The starting design was an antibody Fv, made of VH and VL chains, set against a PilZ domain-containing protein from Planctomycetota.

Target: MSEERRVSPRFGTNFPVTLYVDGNTFPANSINLSERGVCCETTEYFPSFTPVKITLDLPVKNETVEGFGIIVRVRNGMSAGAKGKTYLTSIHFDDIDSDERQKIATYLSVAGNINVG

Starting design: VH: DVQLQESGPSLVKPSQTLSLTCSVTGDPDDEDFESWIRKFPGNRLEYMGYVFISDIVHYNPSLKSRISITRDTSKNQYYLDLNSVTTEDTATYYCANYFQRYWGQGTLVTVSA VL: DIVLTQSPATLSVTPGNSVSLSCRASQSVGEFLHWYQQKSHESPRLLIKYASRRSSGIPSRFSGSGSGTDFTLSINSVETEDFGMYFCQQRYTLTFTFGGGTKLEIK

The predicted pose of the binder on its target:
Amino acid sequence: MSEERRVSPRFGTNFPVTLYVDGNTFPANSINLSERGVCCETTEYFPSFTPVKITLDLPVKNETVEGFGIIVRVRNGMSAGAKGKTYLTSIHFDDIDSDERQKIATYLSVAGNINVG
Amino acid sequence: DVQLQESGPSLVKPSQTLSLTCSVTGDPDDEDFESWIRKFPGNRLEYMGYVFISDIVHYNPSLKSRISITRDTSKNQYYLDLNSVTTEDTATYYCANYFQRYWGQGTLVTVSA
Amino acid sequence: DIVLTQSPATLSVTPGNSVSLSCRASQSVGEFLHWYQQKSHESPRLLIKYASRRSSGIPSRFSGSGSGTDFTLSINSVETEDFGMYFCQQRYTLTFTFGGGTKLEIK
């Protein structure tokens, strides 16, 4: 049995993301996206392993992807603007239906210049 | 198509360290980390801890001074060490992926003098 | 720790009838509530994740509902293979906790 380990490539992105944590909503913007996860810039710190519900507002066809995941990594953001400190918050997807995953895959093939055919 | 299998001793003496191995085989495509859960006599389930691919760990606070979970990614193996065991640690020990979709068969460990 | 209280402790049912199992959390866990089935001498099997989403391969007679503190697992038209233990689990906090279980048995 041969298994090719595919590292899901990350592509630079900038689309709205909404994080639902602890009964609250937190708007953010994506930094990069893959089929396995998303990194977004947040103004709130969330510890690693924080469970989240997320919504990705993909710019192609105004499609929205909804799913669940966890925070796996938090790094200091680069922003020093009016909002103060920000964080680069990496989320690993747990449960995204196959239809929702297809939306992500289609978007990545267009935005990342992955061959679509 | 993902399989997890616990291995280790079935009998451990009080005050010793309980050491178990979880071996992962098959085609894991969304498994980034592994967890340990135990089931006591009387059907009570207790989360023990997990380790993530970046070696970040979380332990149940009730076990924090006694537990260690580590991994060897080259062997797809995860290790549980529980120090200073007592008879109250007698349980069936399971490894499972973090989202607990795949579970091992479990291994009964008895702590007895 | 978040305490999950399952009721009833034992539920006797004739195959073909429908049942509901309750799980109540000591504080809100949002949608981060999962259900497991465990038959004798088997490992737990994930049935429902995130309160209402069936895990892959789970028959449609199983469904989940609720959010916050009150959750229900429903089994429509119970089959003989469904008898066993049912546990709820919260994964809202870092220290996951399980309910005490409901035993589903033949009447």

Numbering runs sequentially along each chain, and residues without a VH or VL label belong to the target. Every structure and outcome here was a computed prediction, with nothing measured at the bench.

The Fv lay across the target's strands. VH Tyr50, VH Phe52, VH Ile56 and VL Leu94 gathered around Phe49, while VL Phe32 and VL Tyr50 met Phe68. VH Tyr98 touched Ile70, and VH Phe99 reached His92 and Asp94. Salt bridges tied VL to Lys53, Asp95 and Asp97.

## Step 1: Two glycines and a threonine

VH D32G, VH Y98G and VL R53T replaced, respectively, a residue grazing His92, a ring on Ile70, and an arginine touching Phe68 and pairing with Asp97. The variant scored far below the start. No reliable pose emerged, perhaps because both packing and charge pairing had been stripped away.

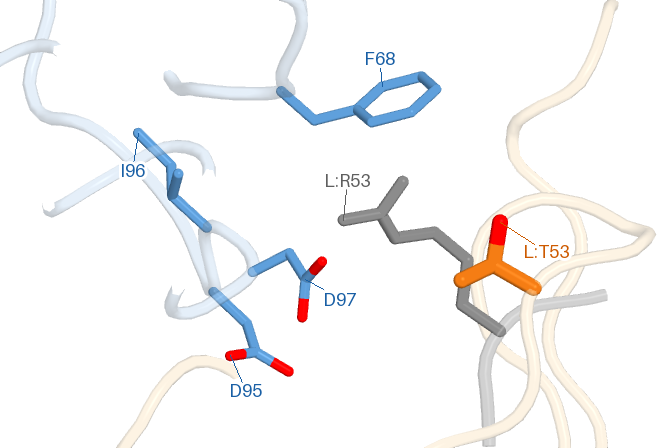
VL R53T near Phe68 and Asp97, with old side chains gray, new ones orange and target residues blue. These views use one predicted model apiece and draw its polar contacts as dashes; the discussion ignores those that don't recur across predictions.

## Step 2: A tyrosine hydroxyl

VL Y92F removed a hydrogen bond to Asp22, alongside VH D27F, previously without steady contact, and VH F33I, where the ring grazed Ile70. Predicted affinity was essentially unchanged. VH Phe27 reached Arg6, while VL Phe92 only brushed Asp22 and Pro51, suggesting a dispensable hydrogen bond.

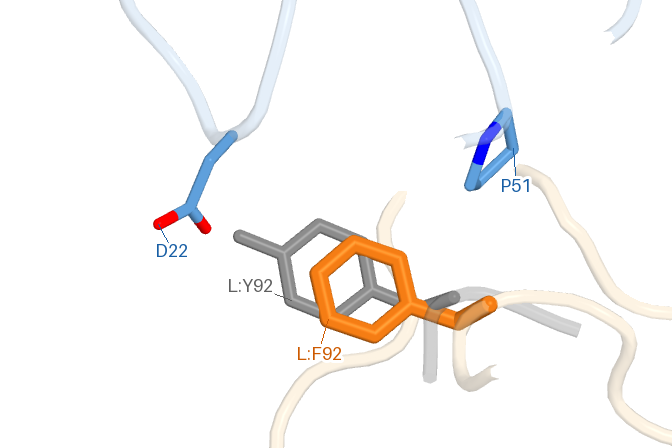
VL Y92F near Asp22 and Pro51.

## Step 3: Beside Phe49

VH I56N altered a residue resting on Phe49, and VH V57I one with no lasting contact. The pair was expected to enhance affinity and was carried forward. VH Asn56 kept Phe49 and hydrogen-bonded to Ser48, VH Ile57 brushed Phe49, and VH Phe33 gained Val72. An amide plausibly suited this partly polar edge.

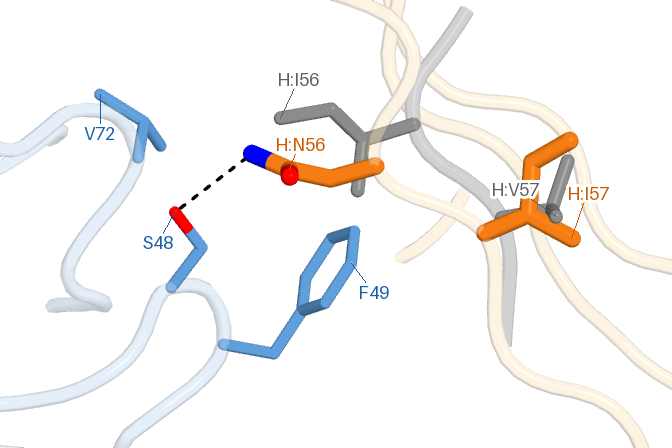
VH I56N and V57I near Ser48, Phe49 and Val72.

## Step 4: Around the acidic loop

VH D29Q neutralized a partner of Arg36. VL Y50I and VL R53K replaced two residues on Phe68, the first hydrogen-bonded to Asp94, the second now paired with Asp95. A large drop in affinity was predicted. With no dependable pose, the losses could not be separated.

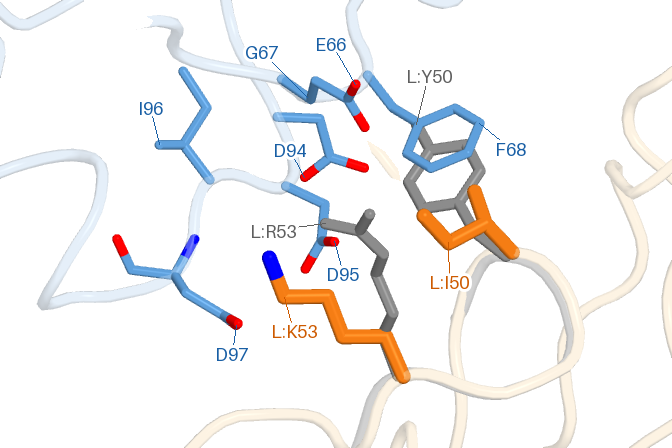
VL R53K and Y50I, laid onto the earlier pose, near Phe68, Asp94 and Asp95.

## Step 5: Resizing rings

VL Y50W enlarged the ring on Phe68 and Asp94, VH F52V shrank one on Phe49 and Val72, and VH D29L removed a charge facing Arg36. This scored below the best design so far. VL Trp50 retained its hydrogen bond, so the cost may have come from VH Leu29 losing Arg36 and VH Val52 losing Val72.

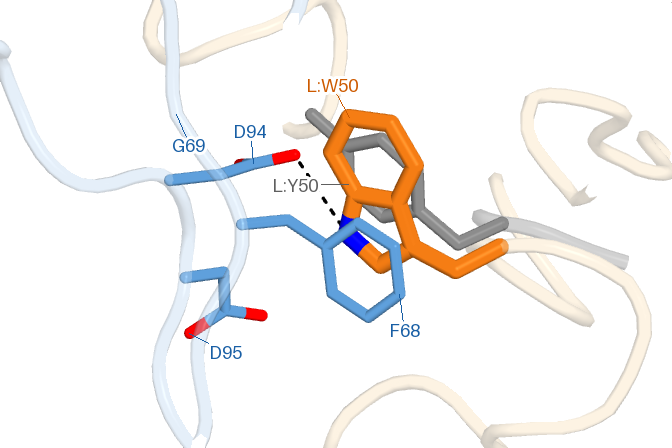
VL Y50W near Phe68 and Asp94.

## Step 6: Amide to ring

VH N56F replaced the partner of Ser48 and Phe49, VL R53T that of Phe68 and Asp95, and VH I53L a residue without steady contact. Together they were expected to reduce affinity. The pose shifted, and although VH Leu53 found Val72, VH Phe56 lost Ser48 and VL Thr53 disengaged, probably outweighing that gain.

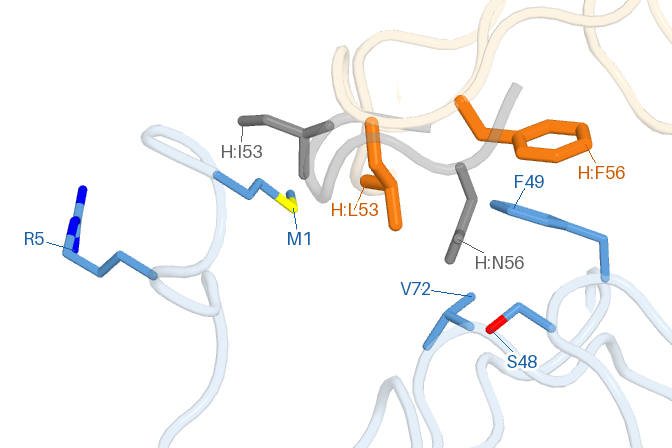
VH N56F and I53L near Ser48, Phe49 and Val72.

## Step 7: Two phenylalanines

VH F33R and VH F52I replaced rings on Phe49 and Val72, the former also touching His92; VH I53L again changed an idle position. Predicted affinity fell. VH Ile52 kept only Phe49, VH Arg33 scarcely touched it, and VH Leu53 merely grazed Val72, suggesting that this hydrophobic patch was left poorly covered.

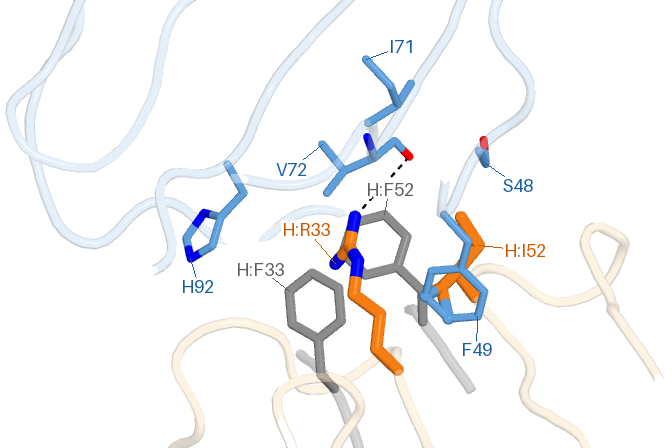
VH F52I and F33R near Phe49, Val72 and His92.

## Step 8: Tryptophan in CDR-H3

VH F99W enlarged the ring on Ile70, His92 and Asp94. It came with VL Y92G, removing the Asp22 hydrogen bond, and VH I53L at the still idle position. The combination scored above the best design so far and replaced it.

VH Trp99 lay on Ile70 and Asp94, and VH Leu53 on Val72. VH Glu31 hydrogen-bonded to His92, VH Arg101 paired with Asp95, and VL Arg53 with Glu66. These gains apparently outweighed lost contacts, including the Ser48 hydrogen bond, though no single replacement could be credited.

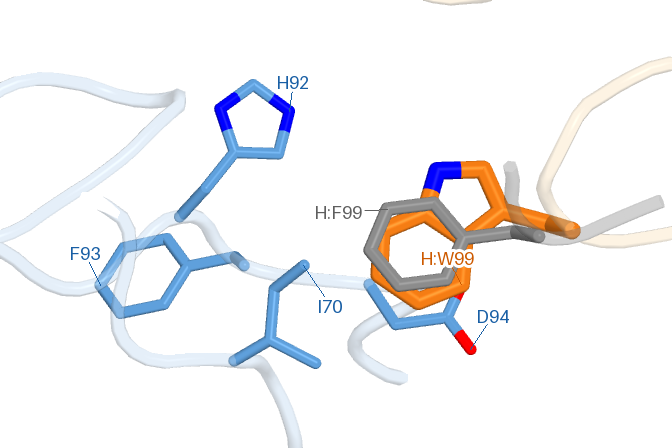
VH F99W near Ile70, His92 and Asp94.

## Step 9: The CDR-L1 pair

VL E31G removed a partner of Lys53 and Phe68, VL F32I a ring on Pro51, Val52 and Phe68, and VH D30E lengthened an acid paired with Arg36. Affinity was expected to fall sharply. No pose was trustworthy, possibly because Phe68 lost two neighbors at once.

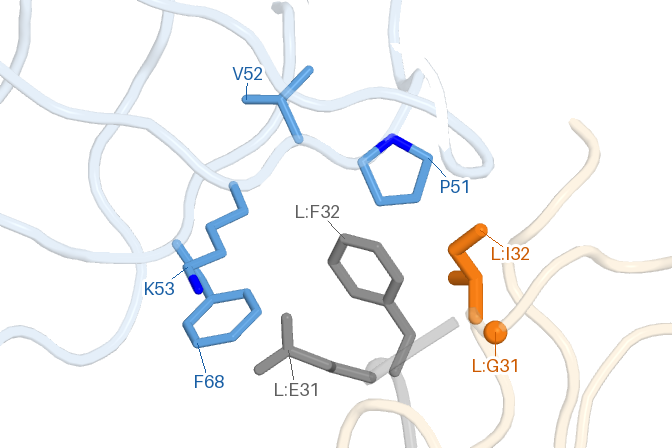
VL F32I and E31G near Pro51, Val52, Lys53 and Phe68.

## Step 10: Arginine and proline

VH W99R and VL Y50P replaced the rings on Ile70 and Phe68, respectively, both also touching Asp94. The result scored far below the best design so far. VH Arg99 approached the target's own Arg101, a likely repulsion, while VL Pro50 kept Phe68 but could not hydrogen-bond to Asp94.

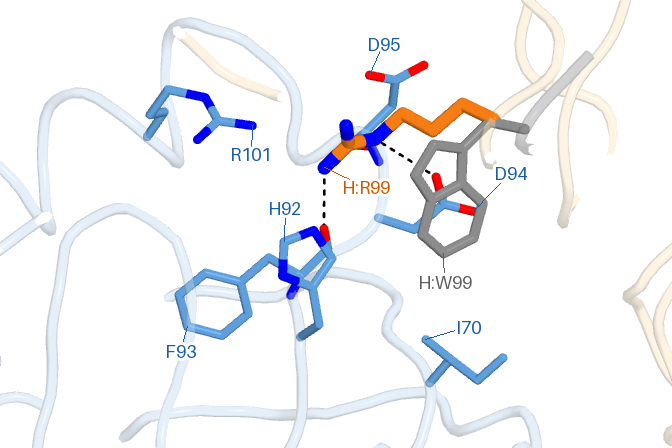
VH W99R near Ile70, Asp94 and the target's Arg101.

## Step 11: Two arginines

VH R101G removed the partner of Asp95, and VL R53K changed that of Glu66 and Phe68. These were expected to reduce affinity. VH Gly101 made no steady contact, and VL Lys53 turned to Asp95 and Asp97. One lysine apparently could not serve both acidic sites.

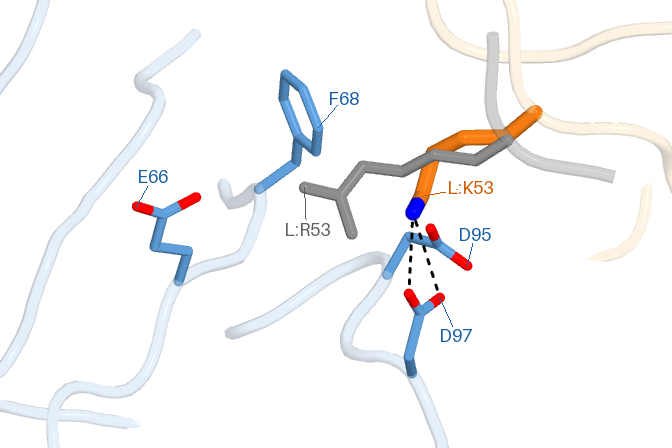
VL R53K near Glu66, Phe68, Asp95 and Asp97.

## Step 12: Charges to rings

VH D30W and VH R101F replaced the salt-bridge partners of Arg36 and Asp95, while VL L94M changed a contact with Phe49. The variant scored far lower. In a shifted pose, VH Trp30 touched Arg36 and VL Met94 kept Phe49, but both bridges and the one to Glu66 vanished. Packing seemed a poor substitute for charge pairing.

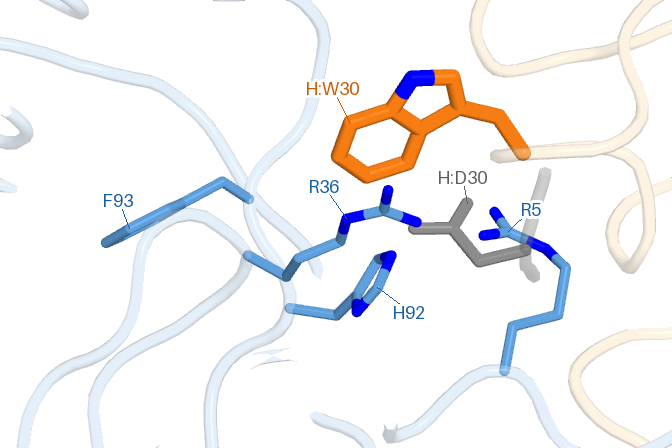
VH D30W near Arg36, with the old binder laid onto the new pose.

## Step 13: Flexible and polar substitutes

VL F32M replaced the ring on Pro51, Val52 and Phe68, VH F52N the ring on Phe49 and Ile70, and VH D27G an unengaged residue. Weaker binding was predicted. VH Asn52 hydrogen-bonded to the Val72 backbone, but VL Met32 lost Phe68, and the pose moved, breaking the Glu66 and Asp95 bridges. Those losses probably dominated.

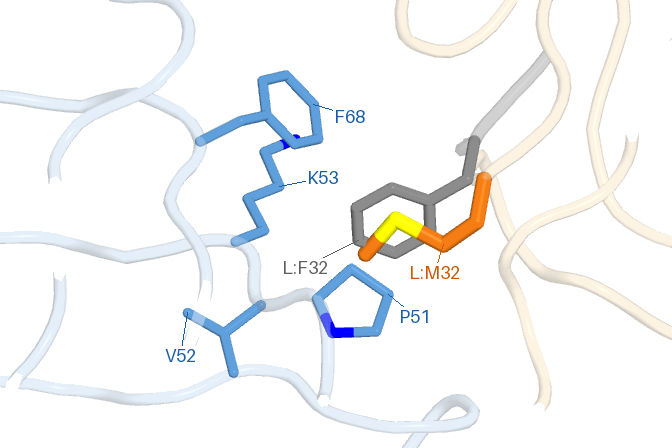
VL F32M near Pro51, Val52 and Phe68.

## Step 14: Across the VH loops

VH E31I, VH L53Y and VH Y98F altered residues touching His92, Val72 and Ile70, respectively. The design scored about level with the best design so far, which was retained. VH Phe98 still met Ile70, suggesting the hydroxyl was unnecessary. The other two lost their contacts, and why this cost so little was unclear.

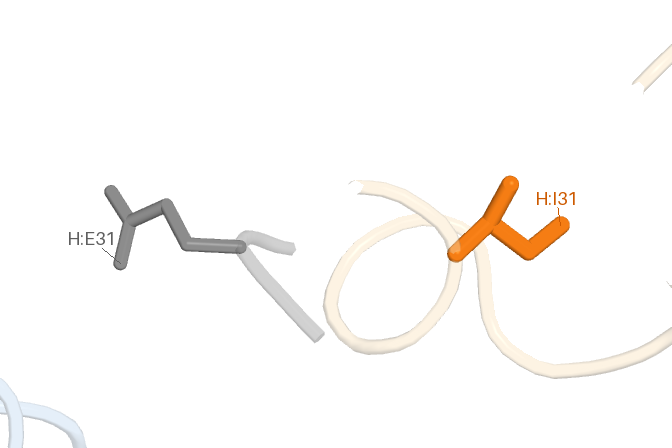
VH E31I, with the old binder laid onto the new pose and no target residue close enough to draw.

## Step 15: Threonine, histidine and valine

VH F52T changed the contact with Phe49 and Ile70, VH R101H the bridge to Asp95, and VL R91V a residue grazing Pro51. The set was expected to reduce affinity. VH Thr52 disengaged and VH His101 only brushed Asp94; new polar contacts in the shifted pose apparently failed to compensate.

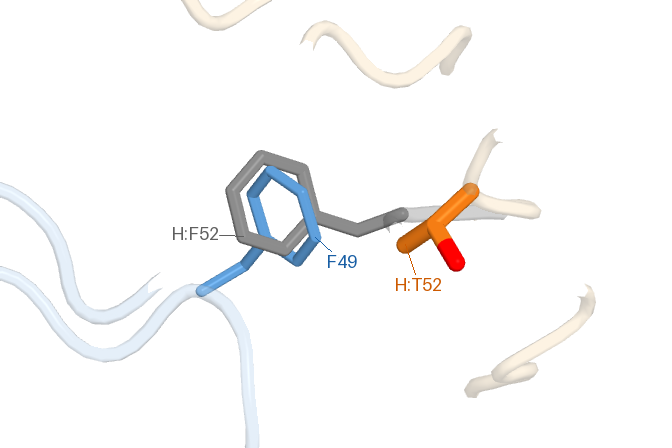
VH F52T near Phe49, with the old binder laid onto the new pose.

## Step 16: The VL arginines

VL R53H replaced the partner of Glu66 and Phe68, and VL R91M the residue skimming Pro51. Predicted affinity dropped steeply. VL His53 kept Phe68 without the salt bridge, as might be expected of a shorter, largely neutral side chain. The pose shifted, loosening VH contacts with His92 and Ile70.

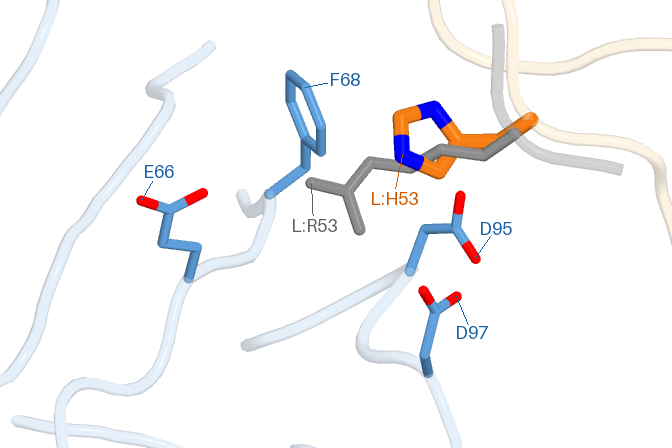
VL R53H near Glu66 and Phe68.

## Step 17: Aspartate, lysine and valine

VH N56D changed a neighbor of Phe49, VH R101K the partner of Asp95, and VL Y50V the ring on Phe68 and Asp94. This scored far below the best design so far. No credible pose remained, though the result echoed the earlier large losses whenever VL position 50 became nonaromatic.

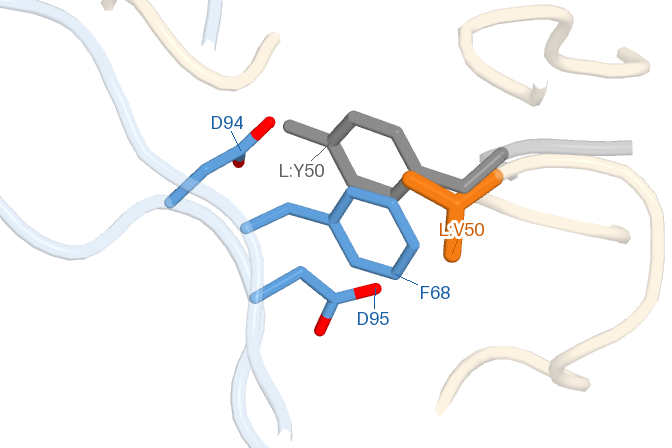
VL Y50V near Phe68, Asp94 and Asp95.

## Step 18: Isoleucine with glutamine

VH F52I replaced the ring on Phe49 and Ile70, while VH F33Q and VL T93S changed residues lacking steady contacts. The trio was expected to enhance affinity and was kept. VH Ile52 settled on Ile70 and His92, and the other two stayed unengaged. Since isoleucine had accompanied a loss in step 7, its value probably depended on its neighbors.

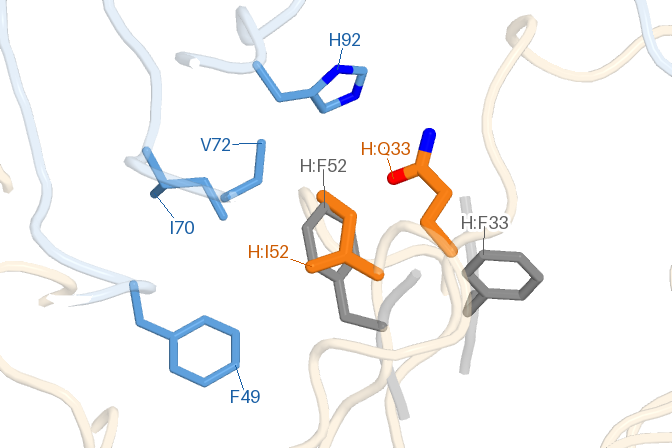
VH F52I and F33Q near Phe49, Ile70, Val72 and His92.

## The resulting design

Step 18 gave the overall best design, which scored far above the start with a confidently modelled interface. It carried VH F33Q, F52I, I53L, I56N, V57I and F99W, with VL Y92G and T93S.

Final design: VH: DVQLQESGPSLVKPSQTLSLTCSVTGDPDDEDQESWIRKFPGNRLEYMGYVILSDNIHYNPSLKSRISITRDTSKNQYYLDLNSVTTEDTATYYCANYWQRYWGQGTLVTVSA VL: DIVLTQSPATLSVTPGNSVSLSCRASQSVGEFLHWYQQKSHESPRLLIKYASRRSSGIPSRFSGSGSGTDFTLSINSVETEDFGMYFCQQRGSLTFTFGGGTKLEIK

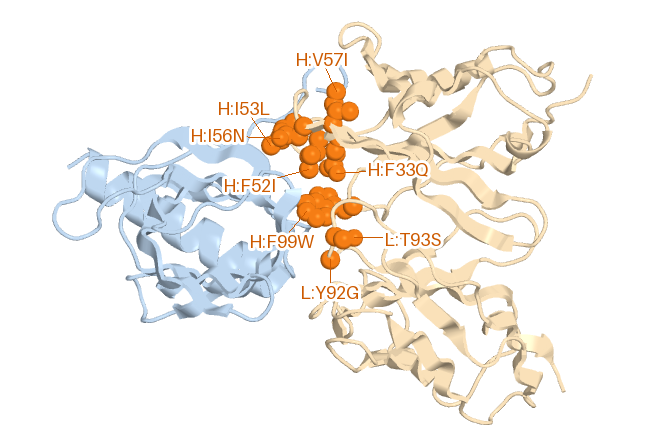
The final complex, with the target pale blue, the binder pale orange and side chains differing from the start as orange spheres.

The predictions favored broad hydrophobic coverage of the target's strands: VL Phe32 and VL Tyr50 on Phe68, an aromatic ring at VH 98 and tryptophan at VH 99 on Ile70, and aliphatic VH Ile52 and VH Leu53 toward Ile70, Val72 and His92. Phe49 remained covered by VH Tyr50, VH Asn56 and VL Leu94.

Around that core, they favored complementary charges: VL Arg53 for Glu66, VH Arg101 for Asp95, VL Glu31 for Lys53, and VH Asp29 and VH Asp30 for Arg36. Although replacements were always tested in groups, the pattern argued against exchanging either arginine, even for lysine, removing the rings on Phe68, or placing a positive charge at VH 99.